Designing a nanobody against a bacterial UPF0033 domain-containing protein

Target, the UPF0033 domain-containing protein: MVWNSDSHYSNTSSGNNATGHDLECDLRGLRCPMNWVRAKVWLETLPAGSVVRLRLDDARGARELPRAAEAEGYAVLDVVHDAKANEWQILLEK

Starting nanobody, numbered sequentially along the chain: DVQLQASGGGSVQAGGSLRLSCVASQNLLSFVSVGWYRQVPGSQRERVALILDDEALYAGSVEGRFTISRDNAKNSIYLQMNNLKPEDSAVYYCRAENREIYWGQGTQVTVSS

Here is the predicted structure of the unmutated complex.
Amino acid sequence: MVWNSDSHYSNTSSGNNATGHDLECDLRGLRCPMNWVRAKVWLETLPAGSVVRLRLDDARGARELPRAAEAEGYAVLDVVHDAKANEWQILLEK
Amino acid sequence: DVQLQASGGGSVQAGGSLRLSCVASQNLLSFVSVGWYRQVPGSQRERVALILDDEALYAGSVEGRFTISRDNAKNSIYLQMNNLKPEDSAVYYCRAENREIYWGQGTQVTVSS
Repeated sequence: MVWNSDSHYSNTSSGNNATGHDLECDLRGLRCPMNWVRAKVWLETLPAGSVVRLRLDDARGARELPRAAEAEGYAVLDVVHDAKANEWQILLEK
Repeated sequence: DVQLQASGGGSVQAGGSLRLSCVASQNLLSFVSVGWYRQVPGSQRERVALILDDEALYAGSVEGRFTISRDNAKNSIYLQMNNLKPEDSAVYYCRAENREIYWGQGTQVTVSS
């Protein structure tokens, strides 16, 4: 099953700092495997079934993290490369 | 406490349409994500459609046929289901998440061939 996001929408909602921070983890600046290690620590603070977004700027991490997450029982819903922001966004379900 | 009330289920012939509604007991903007899951007896609940940070996300099996939307003034989340197939038959649950996950009671959708 393939999940897709409608990337035509930009999120411009006011007050979204709390909303975005609650279910989004910024892993930019970290390289594989530390980005996944940090992500797992954060995921443990959330309920089973949470749907979250990870932000990466490590291309190797963007390839390897989805595989590691699936191996550990997380569902990978989408991997999106945002070339303008020079980042990858990975959607997971815990 | 958060309550979600789903409605709009029913029986329809294959190729038909239904619209599901879910009313939340609090402001939808307090949630990071809202959406719809479905469950067939004996299976795990599966994702159908979510709005996450104002982006709509769909399961591949429903993309192009289903449309999720919300009306913040009415605290309501909708699922427009077009070109329904027998495999879409399930109990449909609305879901909302912030730091907690909240579920509605479900509404049955039955699609006959």

No binding was measured, and every structure and outcome here is a computed prediction.

1. S33V+L52F in the binder: predicted to bind much better than the starting design. In CDR2, L52 only grazes the target, whereas F52 lies against target H21, L23, V51, V52, R53 and L91. In CDR1, V33 reaches target V51, where serine had no steady contact. Covering this largely hydrophobic patch plausibly outweighs the loss of binder E55's salt bridge to target R53, though the credit cannot be divided between the changes. This candidate becomes the template.

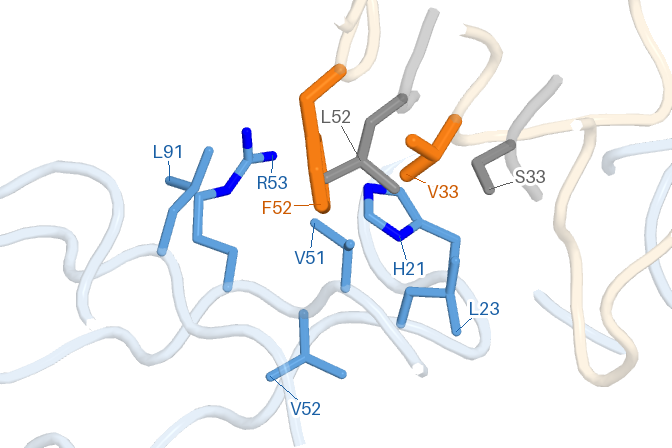
S33V+L52F near target L23, V51, V52, R53 and L91, with old side chains gray, new ones orange and target residues blue. These views use one predicted model apiece and draw its polar contacts as dashes; the discussion ignores those that don't recur across predictions.

2. The E97Y variant is predicted to bind much less strongly. This CDR3 position keeps its contacts with target L23 and S50, including the hydrogen bond to S50, but loses the one to the backbone of target V51. The ring seems a poor substitute for a slender side chain that can reach the strand's backbone. E97 stays.

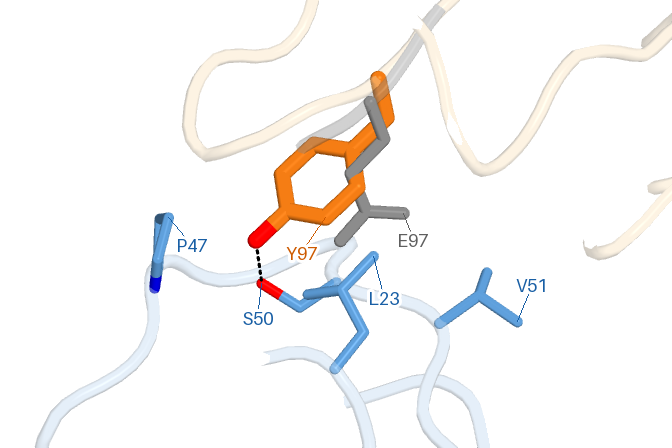
E97Y beside target L23, S50 and V51.

3. V33F+F52Y is expected to weaken binding greatly. F33 spreads over target L23, V51, V52 and L91, while Y52 retains only R53, now with a hydrogen bond, and L91. The binder shifts, perhaps because the two rings compete for one patch. Neither change is kept.

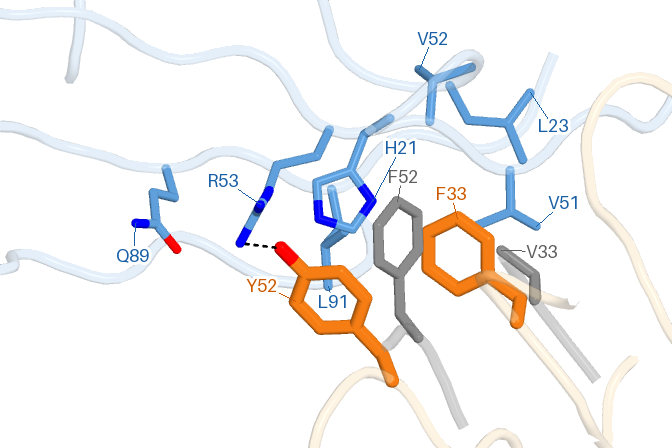
V33F+F52Y with target L23, V51, V52, R53 and L91.

4. F31D+L57W in the binder: a much poorer binder than the template, by prediction. F31 in CDR1 had no steady target contact, and L57 in CDR2 rested against target D78. The candidate cannot be placed on the target with confidence, so there are no new contacts to explain the result, and we drop it.

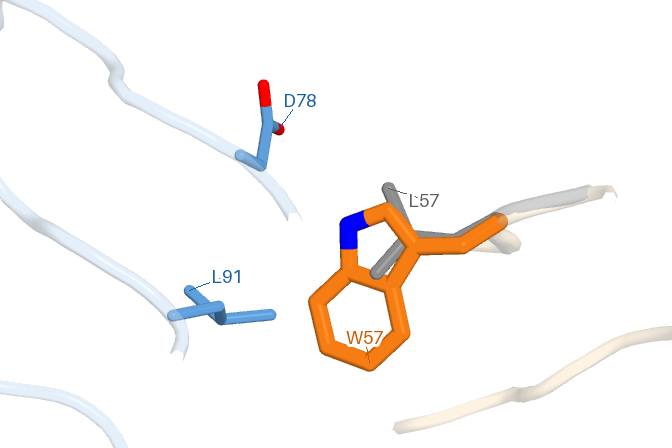
L57W near target D78 and L91, with the variant laid onto the earlier design's pose.

5. The I101T variant is modelled as binding much less strongly. I101 in CDR3 sits against target G49, while the smaller, more polar threonine finds no steady partner and the binder moves. Glycine leaves its backbone exposed, and isoleucine may be needed to cover it. The template is unchanged.

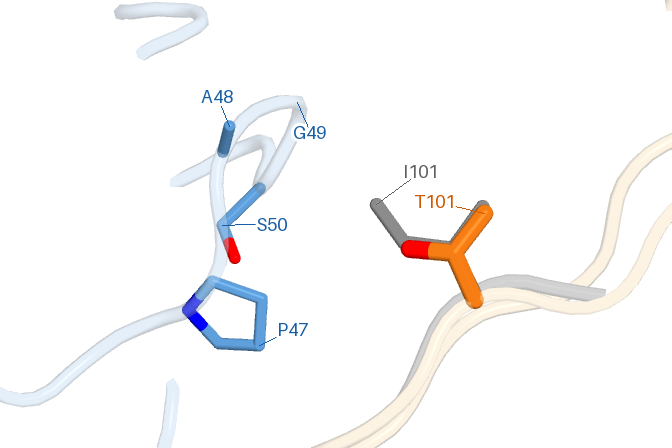
I101T beside target P47, A48, G49 and S50.

6. L57M+R99H is expected to weaken binding. In a shifted pose, M57 leaves target D78 for W3 and L91. In CDR3, H99 still touches target D22 but lacks arginine's hydrogen bond to the backbone of target T45. The shorter reach may matter, although either change could be responsible, and both are discarded.

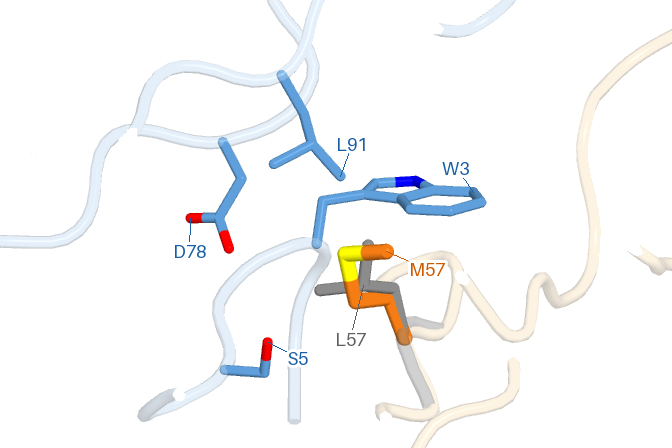
L57M with target W3, D78 and L91, the old binder laid onto the new pose.

7. E97Q in the binder: a predicted improvement on the template. Glutamine keeps the contacts with target L23 and S50 and the hydrogen bond to the V51 backbone, giving up only the hydrogen bond to S50. It has glutamate's length without the charge, which probably makes it cheaper to bury beside leucine and valine. Q97 joins the template.

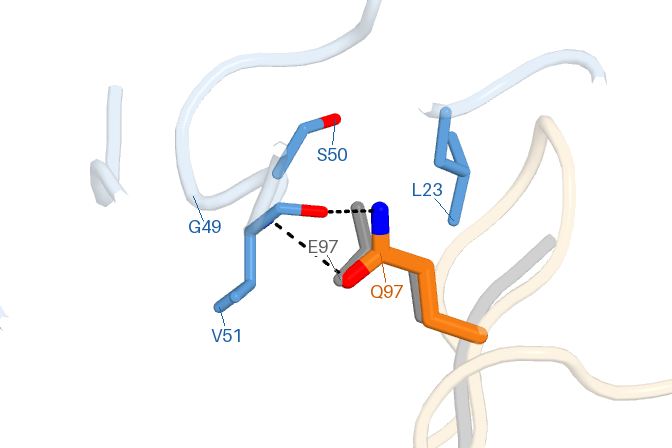
E97Q with target L23, S50 and V51, the old binder laid onto the new pose.

8. The E55I+Q97F variant is predicted to bind far less strongly. I55 in CDR2 removes a negative charge near target D78 but only brushes target R53. F97 remains against target L23 and S50, yet cannot hydrogen-bond to the V51 backbone, echoing the tyrosine result. The pose shifts, and binder L50 and R99 lose their holds on target V51 and T45, respectively. We keep the template.

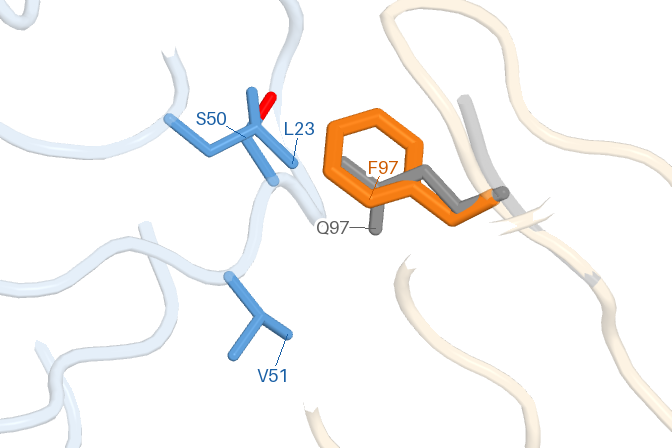
Q97F with target L23, S50 and V51, the old binder laid onto the new pose.

9. E55V+R95K is expected to leave binding about as it is. V55 removes the like-charge pairing with target D78 but makes no steady contact. In CDR3, K95 preserves arginine's hydrogen bond to the target G49 backbone and adds a salt bridge to target E93. These apparent electrostatic gains bring no clear benefit, and neither change is adopted.

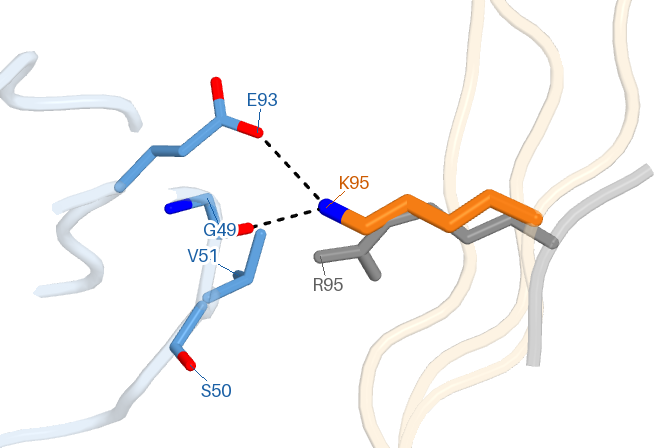
R95K with target G49 and E93.

10. V33L+R99Q in the binder: computed to be a poorer binder than the template. L33 meets target V51 just as valine did, while binder L50 loses contact with it. Q99 hydrogen-bonds to target D22 but no longer to the T45 backbone. That loss recalls H99, though again a second change clouds the cause. V33 and R99 remain.

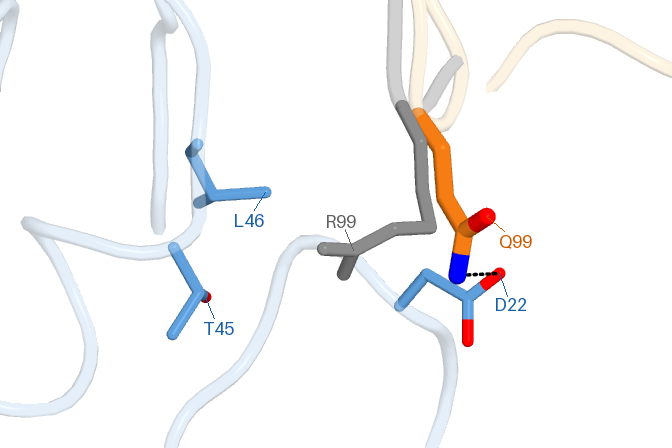
R99Q with target D22, T45 and L46.

11. The F52Q+L57H variant is predicted to bind much more weakly. H57 gains a hydrogen bond to target D78 and a contact with L91, but Q52 only skims target V52, R53 and L91, where phenylalanine was well seated. The binder shifts. A new polar contact seems poor compensation for uncovering the hydrophobic patch, and the pair is set aside.

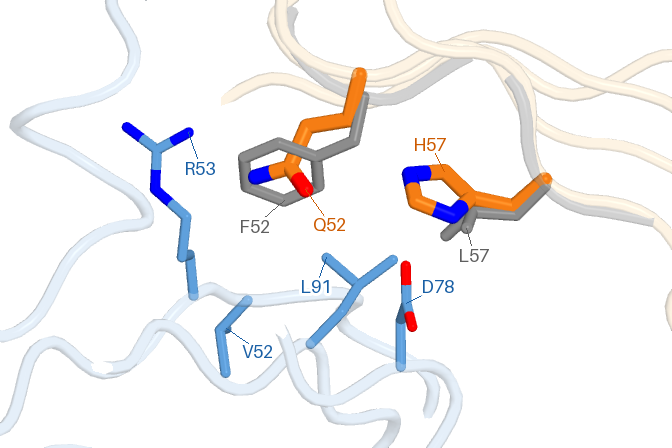
F52Q+L57H with target V52, R53, D78 and L91, the old binder laid onto the new pose.

12. F52W+L57A is expected to reduce binding sharply. W52 keeps phenylalanine's contacts except target H21, while A57 loses target D78 and finds nothing else. The indole may fit less well, or the leucine may be missed; these modest contact differences do not settle it. The template stands.

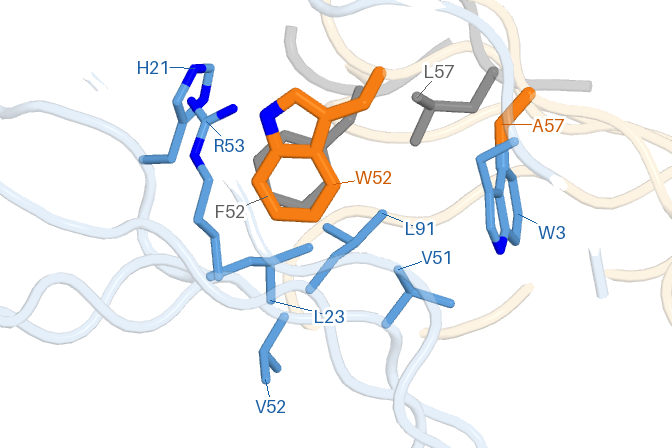
F52W+L57A with target H21, L23, V51, V52, R53 and L91.

13. I101T in the binder, now alongside Q97: predicted to be poorer than the template. Threonine again loses target G49, and a new salt bridge between binder R95 and target E93 does not make up for it. Seeing this on both backgrounds strengthens the case for a larger nonpolar side chain here. I101 stays.

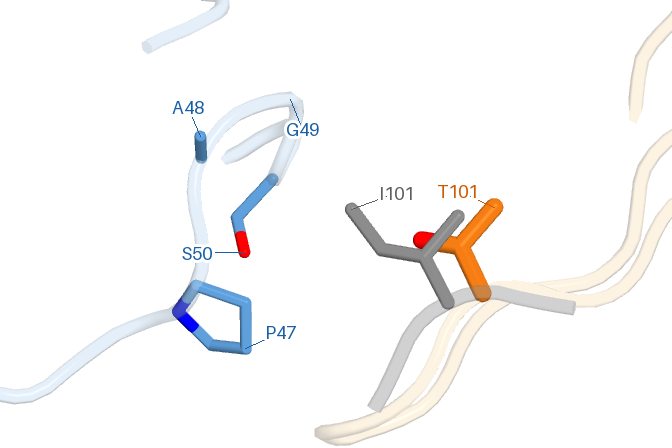
I101T near target P47, G49 and S50.

14. The L29S+V32P variant is predicted to bind more strongly. Both positions are in CDR1. Neither leucine nor serine at 29 touches the target steadily, and P32 keeps target L23 while losing H21. Elsewhere, binder Q97 gains contact with target V51. The contacts explain little; proline may stiffen the loop, and serine may suit solvent exposure better. Both changes enter the template.

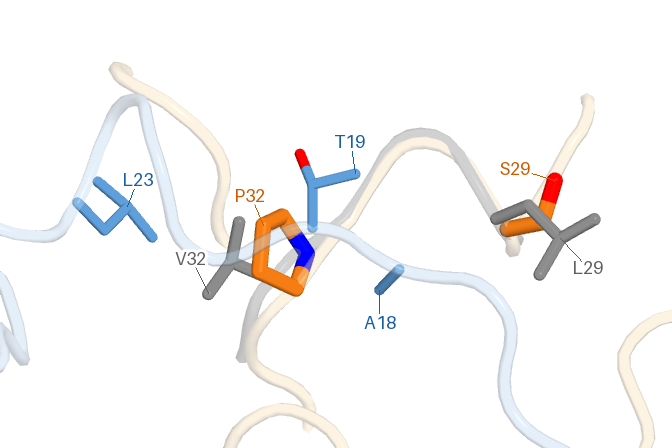
L29S+V32P near target A18, T19 and L23, the old binder laid onto the new pose.

15. F52Q+D53V is expected to weaken binding. Of phenylalanine's partners, Q52 retains only target L91, and V53 gives up the CDR2 aspartate's salt bridge to target R53. The binder shifts, with V53 and CDR1 picking up backbone hydrogen bonds to target N17 and A18, respectively. These apparently cannot replace the lost packing and charge pair, so we keep F52 and D53.

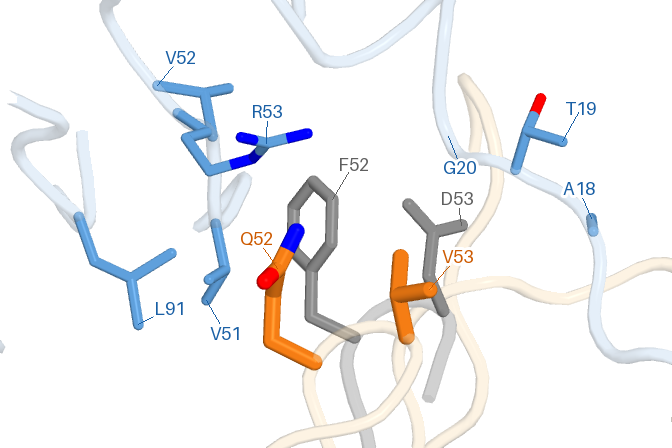
F52Q+D53V with target A18, V51, V52, R53 and L91.

16. R95K in the binder: predicted to be on par with the template. On its own, lysine again keeps the hydrogen bond to the target G49 backbone and adds a salt bridge to target E93. Either basic residue seems to serve, perhaps because the bridge barely repays the cost of shedding water. R95 is retained.

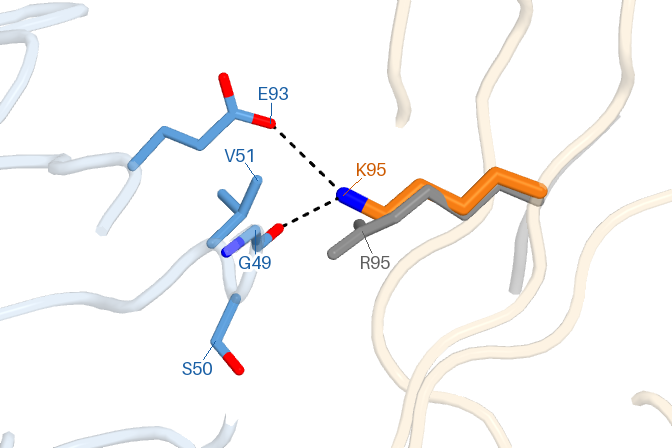
R95K beside target G49, S50 and E93.

17. The A59P variant is modelled as binding about as strongly as the template. Neither residue at this CDR2 position has a steady target contact, which fits the neutral result, although the pose does shift. The change is not carried forward.

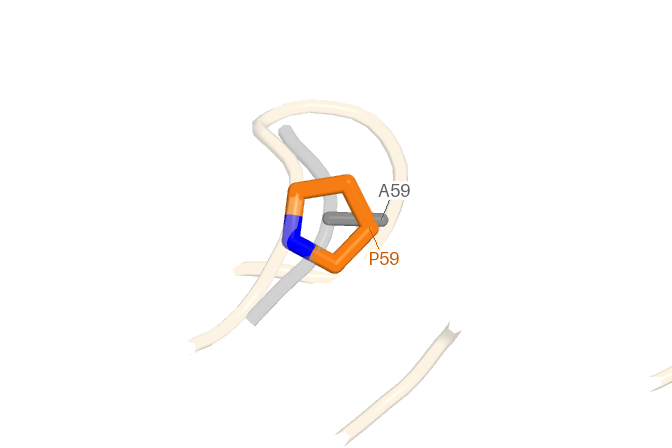
A59P, with the old binder laid onto the new pose and no target residue close enough to draw.

18. Y58W+Q97N is expected to weaken binding. In CDR2, Y58 grazes target W3, and tryptophan only adds glancing contacts with target V2 and D6. N97, a methylene shorter than glutamine, loses the hydrogen bond to the target V51 backbone and sits loosely by L23, S50 and V51. Its short reach is the likelier culprit, though it is not tested alone. Neither change is kept.

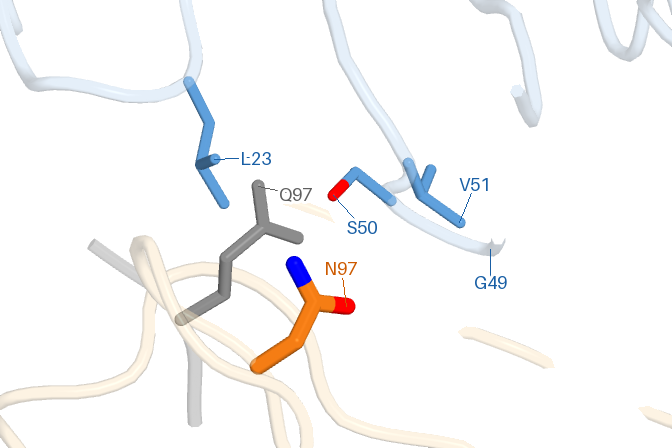
Q97N with target L23, S50 and V51.

The best design is candidate 14, carrying L29S+V32P+S33V+L52F+E97Q. It has a confidently modelled interface and is predicted to bind much better than the starting nanobody.

Final sequence: DVQLQASGGGSVQAGGSLRLSCVASQNLSSFPVVGWYRQVPGSQRERVALIFDDEALYAGSVEGRFTISRDNAKNSIYLQMNNLKPEDSAVYYCRAQNREIYWGQGTQVTVSS

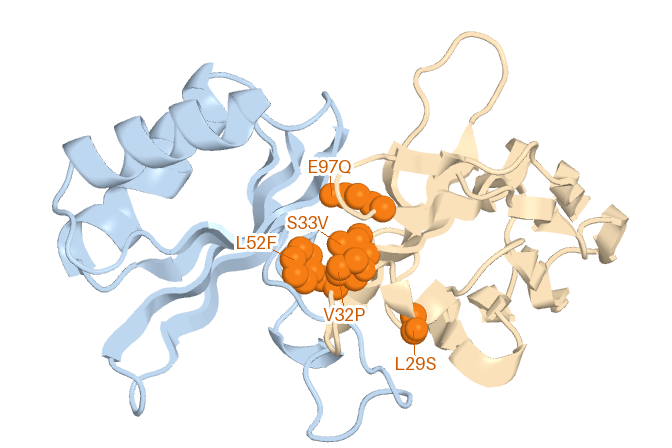
The final complex, with the target pale blue, the binder pale orange and the side chains that differ from the start as orange spheres.

The predictions favor a binder that covers the target's hydrophobic patch at L23, V51, V52 and L91, with phenylalanine at binder position 52 and compact nonpolar neighbors, P32 and V33. In CDR3 they favor a neutral side chain at 97 long enough to hydrogen-bond to the target V51 backbone, a basic residue at 95 and isoleucine at 101 against target G49, and arginine at 99 reaching target T45. Around the edge, binder D53 pairs with target R53 and L57 rests on target D78. Framework Y37 and R47 engage target E93, though their importance is untested.

The predictions argue against a ring at 97 and threonine at 101. Less directly, since these came in pairs, they also disfavor shortening 97 or 99, enlarging 33, and replacing F52 or L57. An added salt bridge to target E93 brings no predicted gain by itself; close nonpolar packing and hydrogen bonds to the target's backbone appear to matter more.